# Mutating a minibinder against a Derxia thioesterase family protein

The binder covered a stretch of β-strand and a neighbouring helical patch on its target, a thioesterase family protein from Derxia. Both structures and outcomes here came from prediction rather than measurement, so real binding may differ.

Target sequence: MSAPSPADLANRDRYPHWSQDTLRFSDTDKLGHINNLATAAYCETGRAHFLKDLVGADLRPERGVFVLARFAIDYRAEMHWPGTVEVGSAVSAVGRSSLTIVQGVFEDGRCTATAENVMVLIDVETRRSMPIPDELRASFEALRLR

Starting binder, 69 residues: SIYRMEVRPTRADGRIRIEITFPDPDGNRMVIVIDYDEATGIAVVTIRRPDGSVERVEEPMPAEALLLS

Folding the sequences together gives this model.
Amino acid sequence: MSAPSPADLANRDRYPHWSQDTLRFSDTDKLGHINNLATAAYCETGRAHFLKDLVGADLRPERGVFVLARFAIDYRAEMHWPGTVEVGSAVSAVGRSSLTIVQGVFEDGRCTATAENVMVLIDVETRRSMPIPDELRASFEALRLR
Amino acid sequence: SIYRMEVRPTRADGRIRIEITFPDPDGNRMVIVIDYDEATGIAVVTIRRPDGSVERVEEPMPAEALLLS
Repeated sequence: MSAPSPADLANRDRYPHWSQDTLRFSDTDKLGHINNLATAAYCETGRAHFLKDLVGADLRPERGVFVLARFAIDYRAEMHWPGTVEVGSAVSAVGRSSLTIVQGVFEDGRCTATAENVMVLIDVETRRSMPIPDELRASFEALRLR
Repeated sequence: SIYRMEVRPTRADGRIRIEITFPDPDGNRMVIVIDYDEATGIAVVTIRRPDGSVERVEEPMPAEALLLS
């Protein structure tokens, strides 16, 4: 299966999961733009909500924790305080022990950034990767990028 | 304009190493490396700028600042 294109990631209609953040004055740089680390933090919040909603108490692997192996973000346009930001999240790939989450960052419906996150399921006792359980895999597959 | 940031954490021996790169089509990039000791909460931050300058800072860092969730 091919990775989603940049245009796919920028398309609001492709995302099945949404989180919202408030743009904060403290997030601005001296030029009045939302700084790049703040934008990455909105992605982190969206990723955290996405995983919490999918994994929950009922699907949490008994000895597993998802850890970030790679985060990449493309900044497409600047954001400006005040306002809100919406982060769409979706699954783009499910490997044996890995999960790829893609995201779009939207200010007033306009895509301002896109991101890719690779998460790996780690056994907390051995500190080695472990396979994603079948029930959890099915939950991730249900939330693929449309 | 379009900018890109990449973050690659690795873990070994009670330390977290985070490489943050800002790739640029012309090859002018900045690289930030954070070497974080989980036992002490102390990070060594190395910044390599496009002009070749290197800055090194050592200080306490809360784990939530690492963007690893």

The binder's first strand paired with the target's, joining Y3, M5 and V7 to target Y75, I73 and F71 by backbone hydrogen bonds. Binder R4 and E6 formed salt bridges with target D74 and R70. The binder's C-terminal loop, or tail, reached target helix residues A41, E44 and R47. All mutations were in the binder.

## 1. A63R, L68I, S69N

Set against the starting design, this variant was predicted to bind better. In the tail, I68 and N69 kept their predecessors' hydrogen bonds to target E44, N69 also kept the one to R47, and position 63 still had no steady contact. Binder R11 gained a hydrogen bond to the backbone of target L68, though no single mutation could be credited. All three were carried forward in the running best.

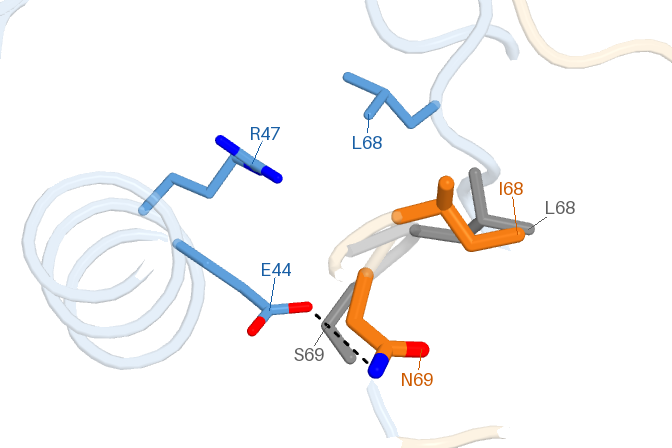
S69N and L68I near target E44, R47 and L68, with old side chains gray, new ones orange and target residues blue. In every panel, a dashed line is a polar contact in that particular model; the text goes by what most predictions agree on, which may be fewer bonds.

## 2. S1T, R11Q, L67I

The predicted effect on target engagement was a large reduction from the running best. T1 gained packing on target D74, but Q11 lost arginine's hold on target V67 and L68, and I67 lost leucine's packing on A41 and E44. Isoleucine branches closer to the backbone and may have fitted the helix less well.

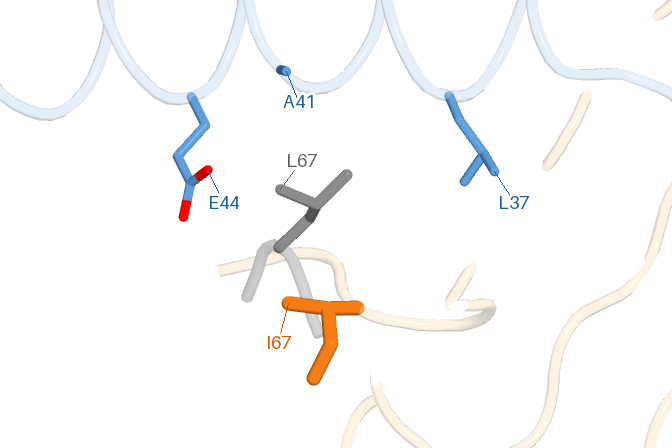
L67I with target L37, A41 and E44.

## 3. V7A, R8E, P9S

These first-strand mutations greatly impaired predicted binding, leaving no reliable placement on the target. V7 had packed on target F71, R8 on R70, and P9 on L68 and A69. Lost nonpolar surface at positions 7 and 9 may have outweighed any benefit from reversing the charge beside R70.

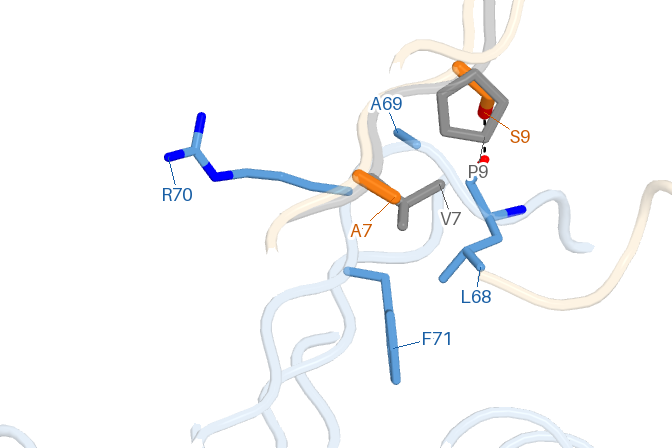
V7A and P9S with target L68, A69, R70 and F71.

## 4. V7Y, L67N, I68V

The expected effect on affinity was detrimental. Y7 kept the pairing and packing with target F71, and V68 kept its backbone bond to E44. N67 still touched target A41 but no longer packed on E44, suggesting that a small polar group covered the helix less well than leucine.

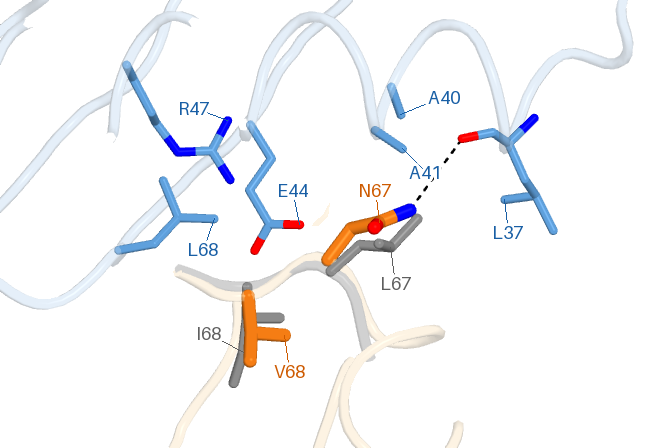
L67N and I68V with target L37, A41, E44 and R47.

## 5. R4L, V7I, R11E

Compared with the running best, this variant's modelled binding was far inferior, and its position was uncertain. Leucine could not reproduce R4's salt bridge to target D74, nor glutamate R11's donation of a hydrogen bond to the L68 backbone. The fit of the larger I7 on target F71 could not be judged.

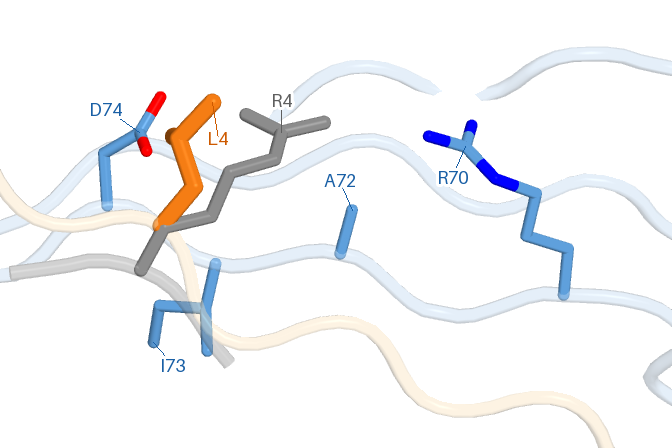
R4L laid onto the earlier design's pose, with target R70, A72, I73 and D74.

## 6. I2R, V7F, I68R

Computed engagement fell far below the running best, with no dependable binding arrangement. I2 had packed on target D74, V7 on F71, and I68 had bonded to E44 through its backbone. Arginines near those acidic residues might seem attractive, but the combination gave no sign of a benefit.

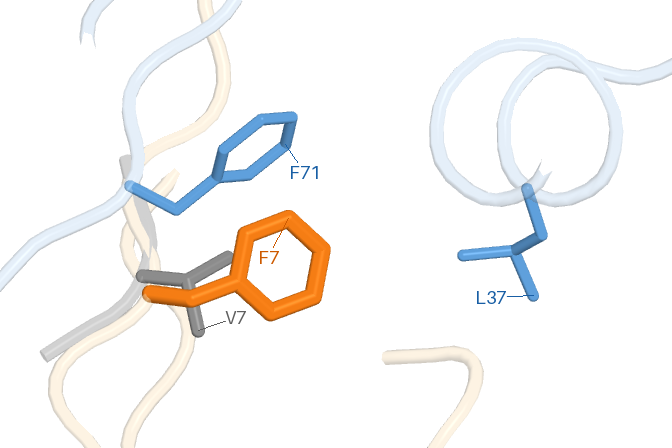
V7F with target L37 and F71.

## 7. I2F, V7I, R8K

This combination weakened predicted binding. F2 traded packing on target D74 for A77 and a backbone bond to Y75, while I7 preserved the F71 contacts. K8 only grazed target R70, where arginine had packed, and binder L67 lost its packing on E44. Those losses may have outweighed the gains.

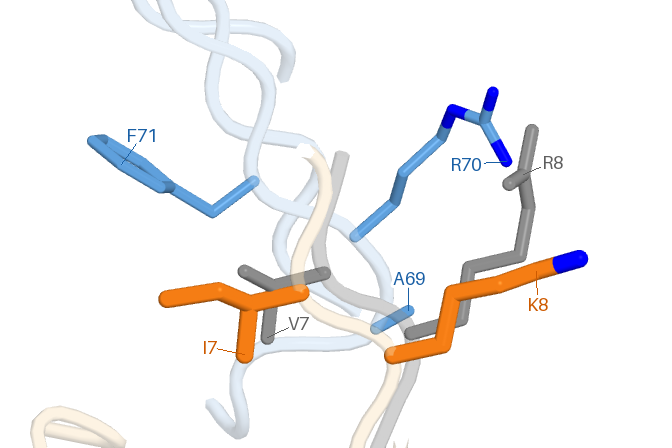
V7I and R8K with target A69, R70 and F71.

## 8. Y3R, R8F, P23T

The expected effect on affinity was beneficial. F8 packed on target R70 without arginine's like charge, plausibly relieving repulsion. R3 kept the backbone bond to target Y75 but lost tyrosine's packing, and position 23, in the second strand, remained without steady contact. Binder I2 now packed on target Y75, and M5 added L37 and F71, although E6 left A72. The mutations could not be credited separately, and together they became the running best.

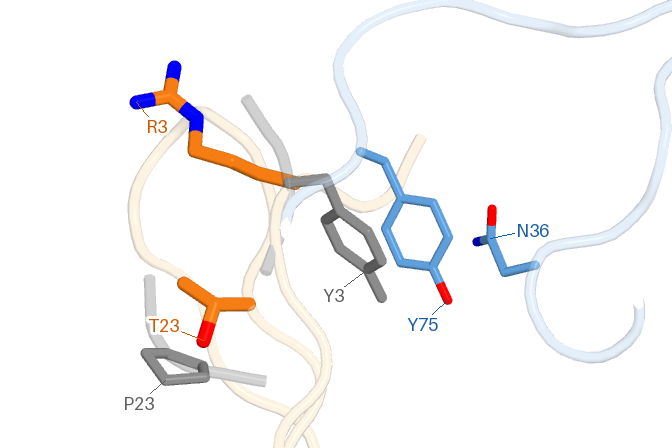
Y3R and P23T, with target N36 and Y75.

## 9. R3Q, L67Q, I68G

Against the new running best, predicted binding was much poorer, and the model could not settle on a placement. R3 and I68 had bonded to target Y75 and E44 through their backbones, which the replacements could do in principle. However, glutamine made the helix-packing position 67 polar, and glycine may have loosened the tail.

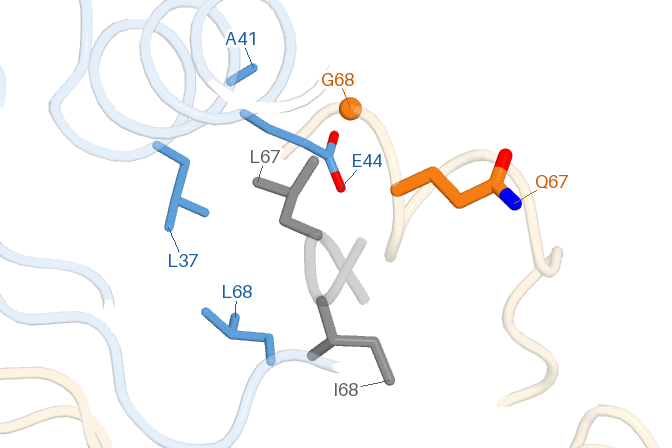
L67Q and I68G laid onto the earlier design's pose, with target L37, A41, E44 and L68.

## 10. R3Q, P9Q, R11E

Target engagement was predicted to be reduced. Q3 kept the Y75 backbone bond, Q9 exchanged proline's packing for hydrogen bonds to target L68 and A69, and E11 left V67 and L68 for a salt bridge with target R127. Binder V7 and L67 lost packing on F71 and A41, and I68 lost its bond to E44. The new polar contacts apparently did not compensate.

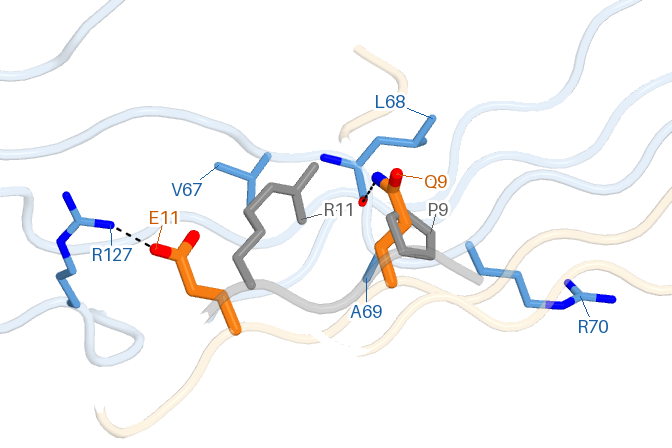
P9Q and R11E with target V67, L68, A69, R70 and R127.

## 11. R4E, L67A, I68A

These mutations severely impaired modelled binding, and no trustworthy complex emerged. E4 put a negative charge where arginine had paired with target D74. The alanines shortened the tail's side chains, including the one that had packed on target A41 and E44, so both contact regions may have suffered.

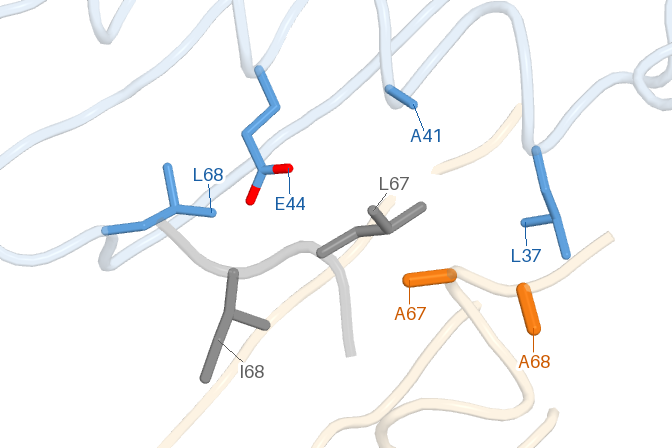
L67A and I68A laid onto the earlier design's pose, with target L37, A41, E44 and L68.

## 12. E6D, V7E, N69H

The expected effect on affinity was strongly detrimental, with the binder's placement left in doubt. D6 retained the charge that had paired with target R70 but had less reach, and E7 brought charge to a nonpolar contact with F71. H69 replaced an asparagine that had hydrogen-bonded to target E44 and R47. Any of these could have contributed.

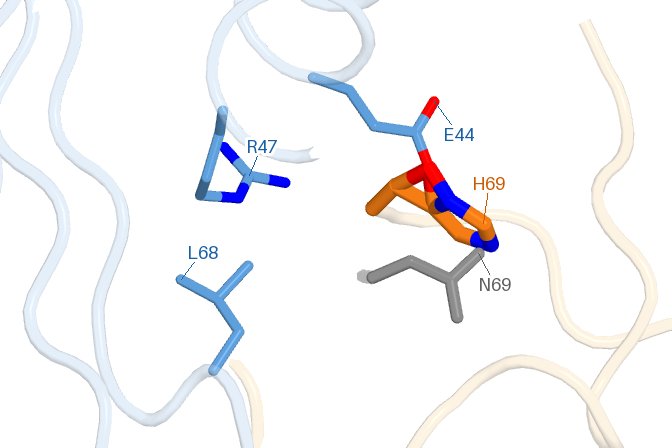
N69H with target E44, R47 and L68.

## 13. F8L, R11H, L67A

Beside the running best, this variant was predicted to bind far less well. L8 still packed on target R70, but H11 lost the V67 and L68 contacts. A67 left target A41 and only brushed E44, and binder N69 lost its hold on E44 too. This suggested that leucine at 67 helped seat the whole tail.

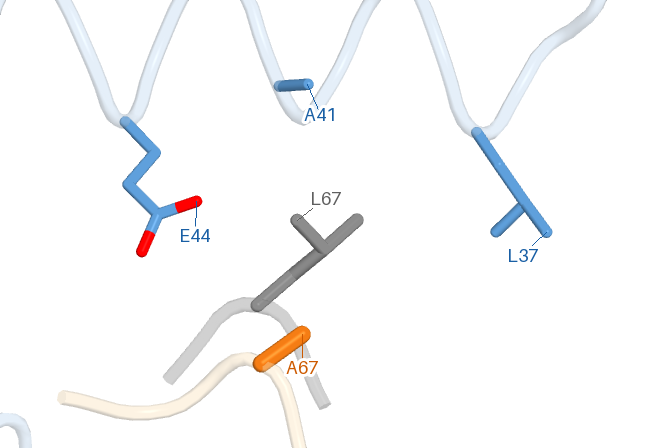
L67A with target L37, A41 and E44.

## 14. R4N, V7F, L67A

Modelled engagement dropped sharply, leaving no credible pose. Neutral N4 could not form the salt bridge to target D74, and A67 offered little to pack on the helix. Bulk at position 7, beside target F71, was a less convincing explanation, since tyrosine had kept the contacts there in variant 4.

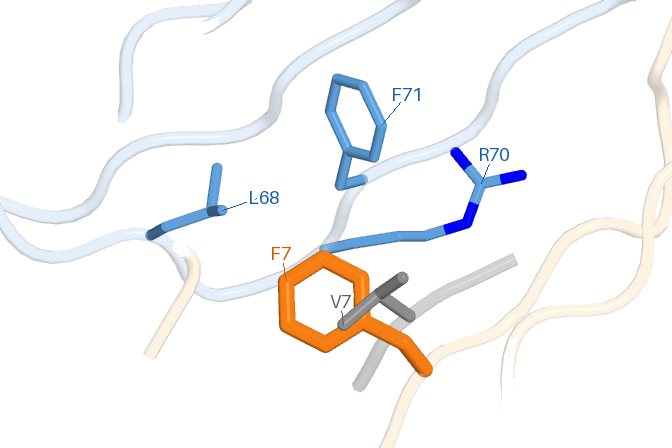
V7F with target L68, R70 and F71.

## 15. M5Y, I68Y, N69K

This set greatly weakened predicted binding and left the pose unresolved. Flexible M5 had packed against target L37, F71 and I73, a nonpolar patch that a rigid tyrosine might fit poorly. Y68 and K69 also changed the tail residues that had bonded to target E44, so the cause remained open.

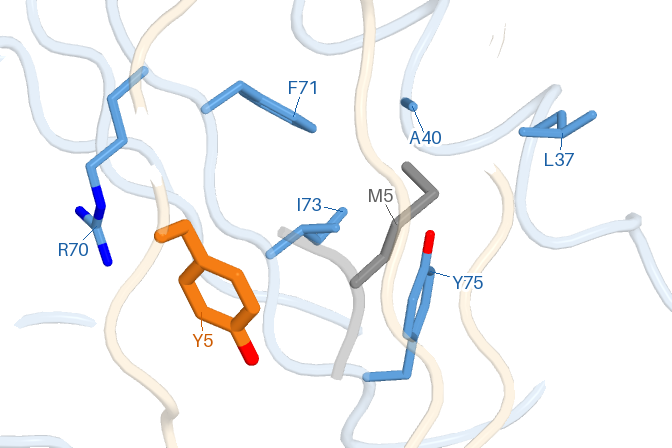
M5Y laid onto the earlier design's pose, with target L37, A40, F71, I73 and Y75.

## 16. R3E, M5V, N69S

The expected effect on affinity was severely detrimental, and the binder could not be placed with confidence. Valine may have been too short to span methionine's patch on target L37, F71 and I73, while E3 reversed the charge next to Y75. Serine at 69 was a less obvious suspect, having bonded to target E44 and R47 in the starting design.

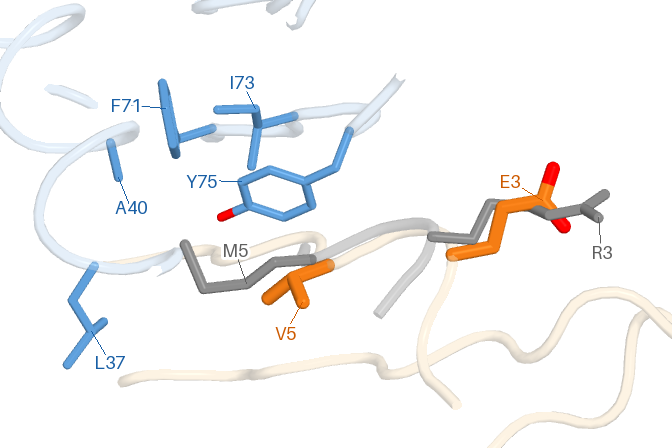
M5V and R3E with target L37, A40, F71, I73 and Y75.

## 17. I2L, E6I, L67N

Relative to the running best, computed binding was far inferior. L2 packed on target D74 instead of Y75, and I6 traded the R70 salt bridge for packing on A72. N67 lost target A41 and scarcely met E44. Binder R11, I68 and N69 also lost hydrogen bonds, consistent with loosening beyond the mutated sites.

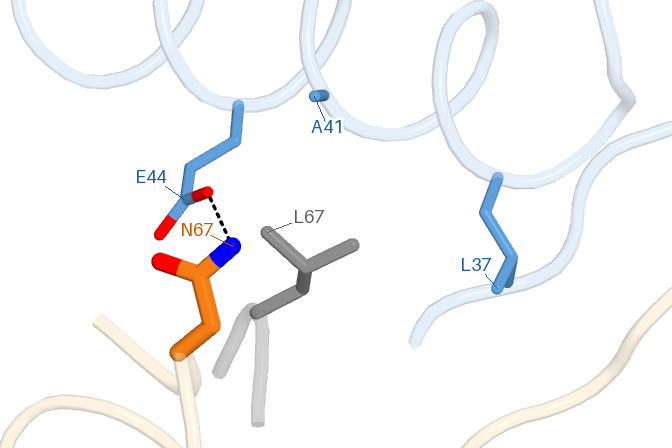
L67N with target L37, A41 and E44.

## 18. R3L, L67F, N69K

Predicted engagement was greatly reduced. L3 added packing on target Y75, but F67 shifted from A41 and E44 to L37, and K69 lost asparagine's hydrogen bonds, hardly meeting E44 despite its opposite charge. Binder R11 and I68 lost hydrogen bonds too. Shape seemed to matter more in the tail than added bulk or charge.

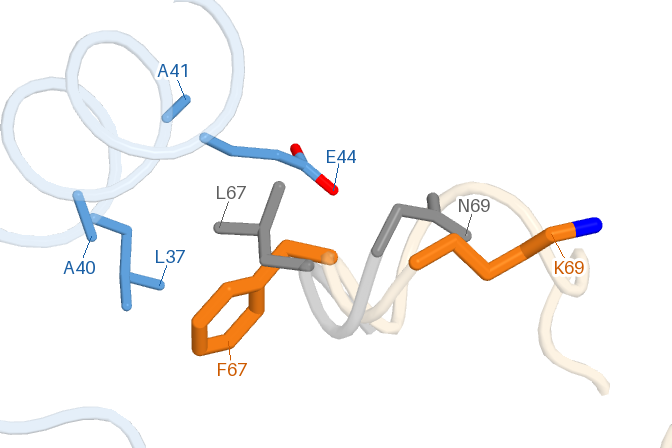
L67F and N69K with target L37, A40, A41 and E44.

## 19. I2V, R3S, E6I

These mutations heavily impaired predicted binding. V2 retained little of isoleucine's contact with target Y75, though S3 paired with and packed on it. I6 packed on target R70 and A72 but could form no salt bridge, a plausible cost. Binder M5 also lost target F71, R11 lost its bond to L68, and L67 moved from A41 to L37.

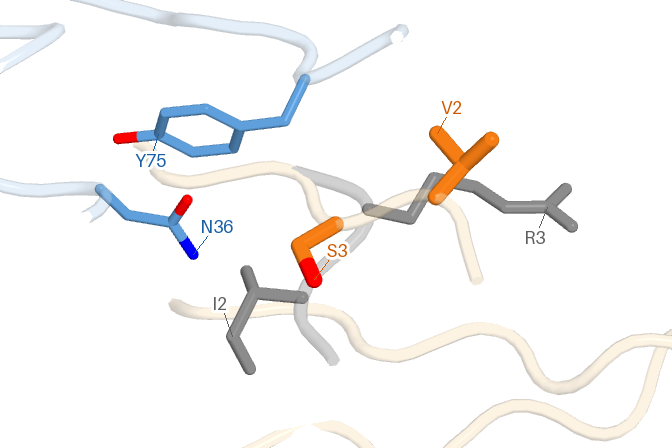
R3S and I2V with target N36 and Y75.

## What this target wants from a binder

The overall best was variant 8, carrying Y3R, R8F, P23T, A63R, L68I and S69N. It was predicted to bind far better than the start, with a confidently modelled interface.

Final binder: SIRRMEVFPTRADGRIRIEITFTDPDGNRMVIVIDYDEATGIAVVTIRRPDGSVERVEEPMPREALLIN

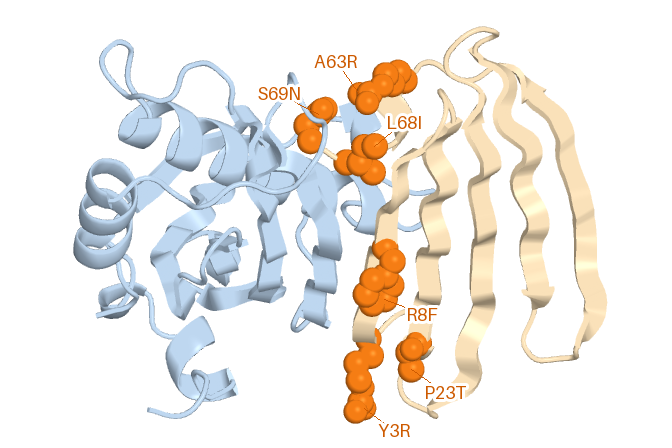
The final complex, target pale blue and binder pale orange, with side chains that differ from the start as orange spheres.

Because mutations came in groups, individual preferences remained inferences. The predictions favored a binder strand paired through positions 3, 5 and 7 with target Y75, I73 and F71. Along it, they favored flexible, nonpolar M5 against target L37, F71 and I73, compact V7 on F71, and P9 on L68 and A69. They also favored positive R4 opposite target D74, negative E6 and neutral, aromatic F8 beside R70, and long R11 reaching the L68 backbone.

At the target helix, the predictions favored binder L67 on A41 and E44, followed by I68 and a small polar residue, N69, making hydrogen bonds to the E44 and R47 patch. They argued against giving up either salt bridge, replacing M5 or R11, or exchanging L67 for a smaller, polar, β-branched or aromatic residue.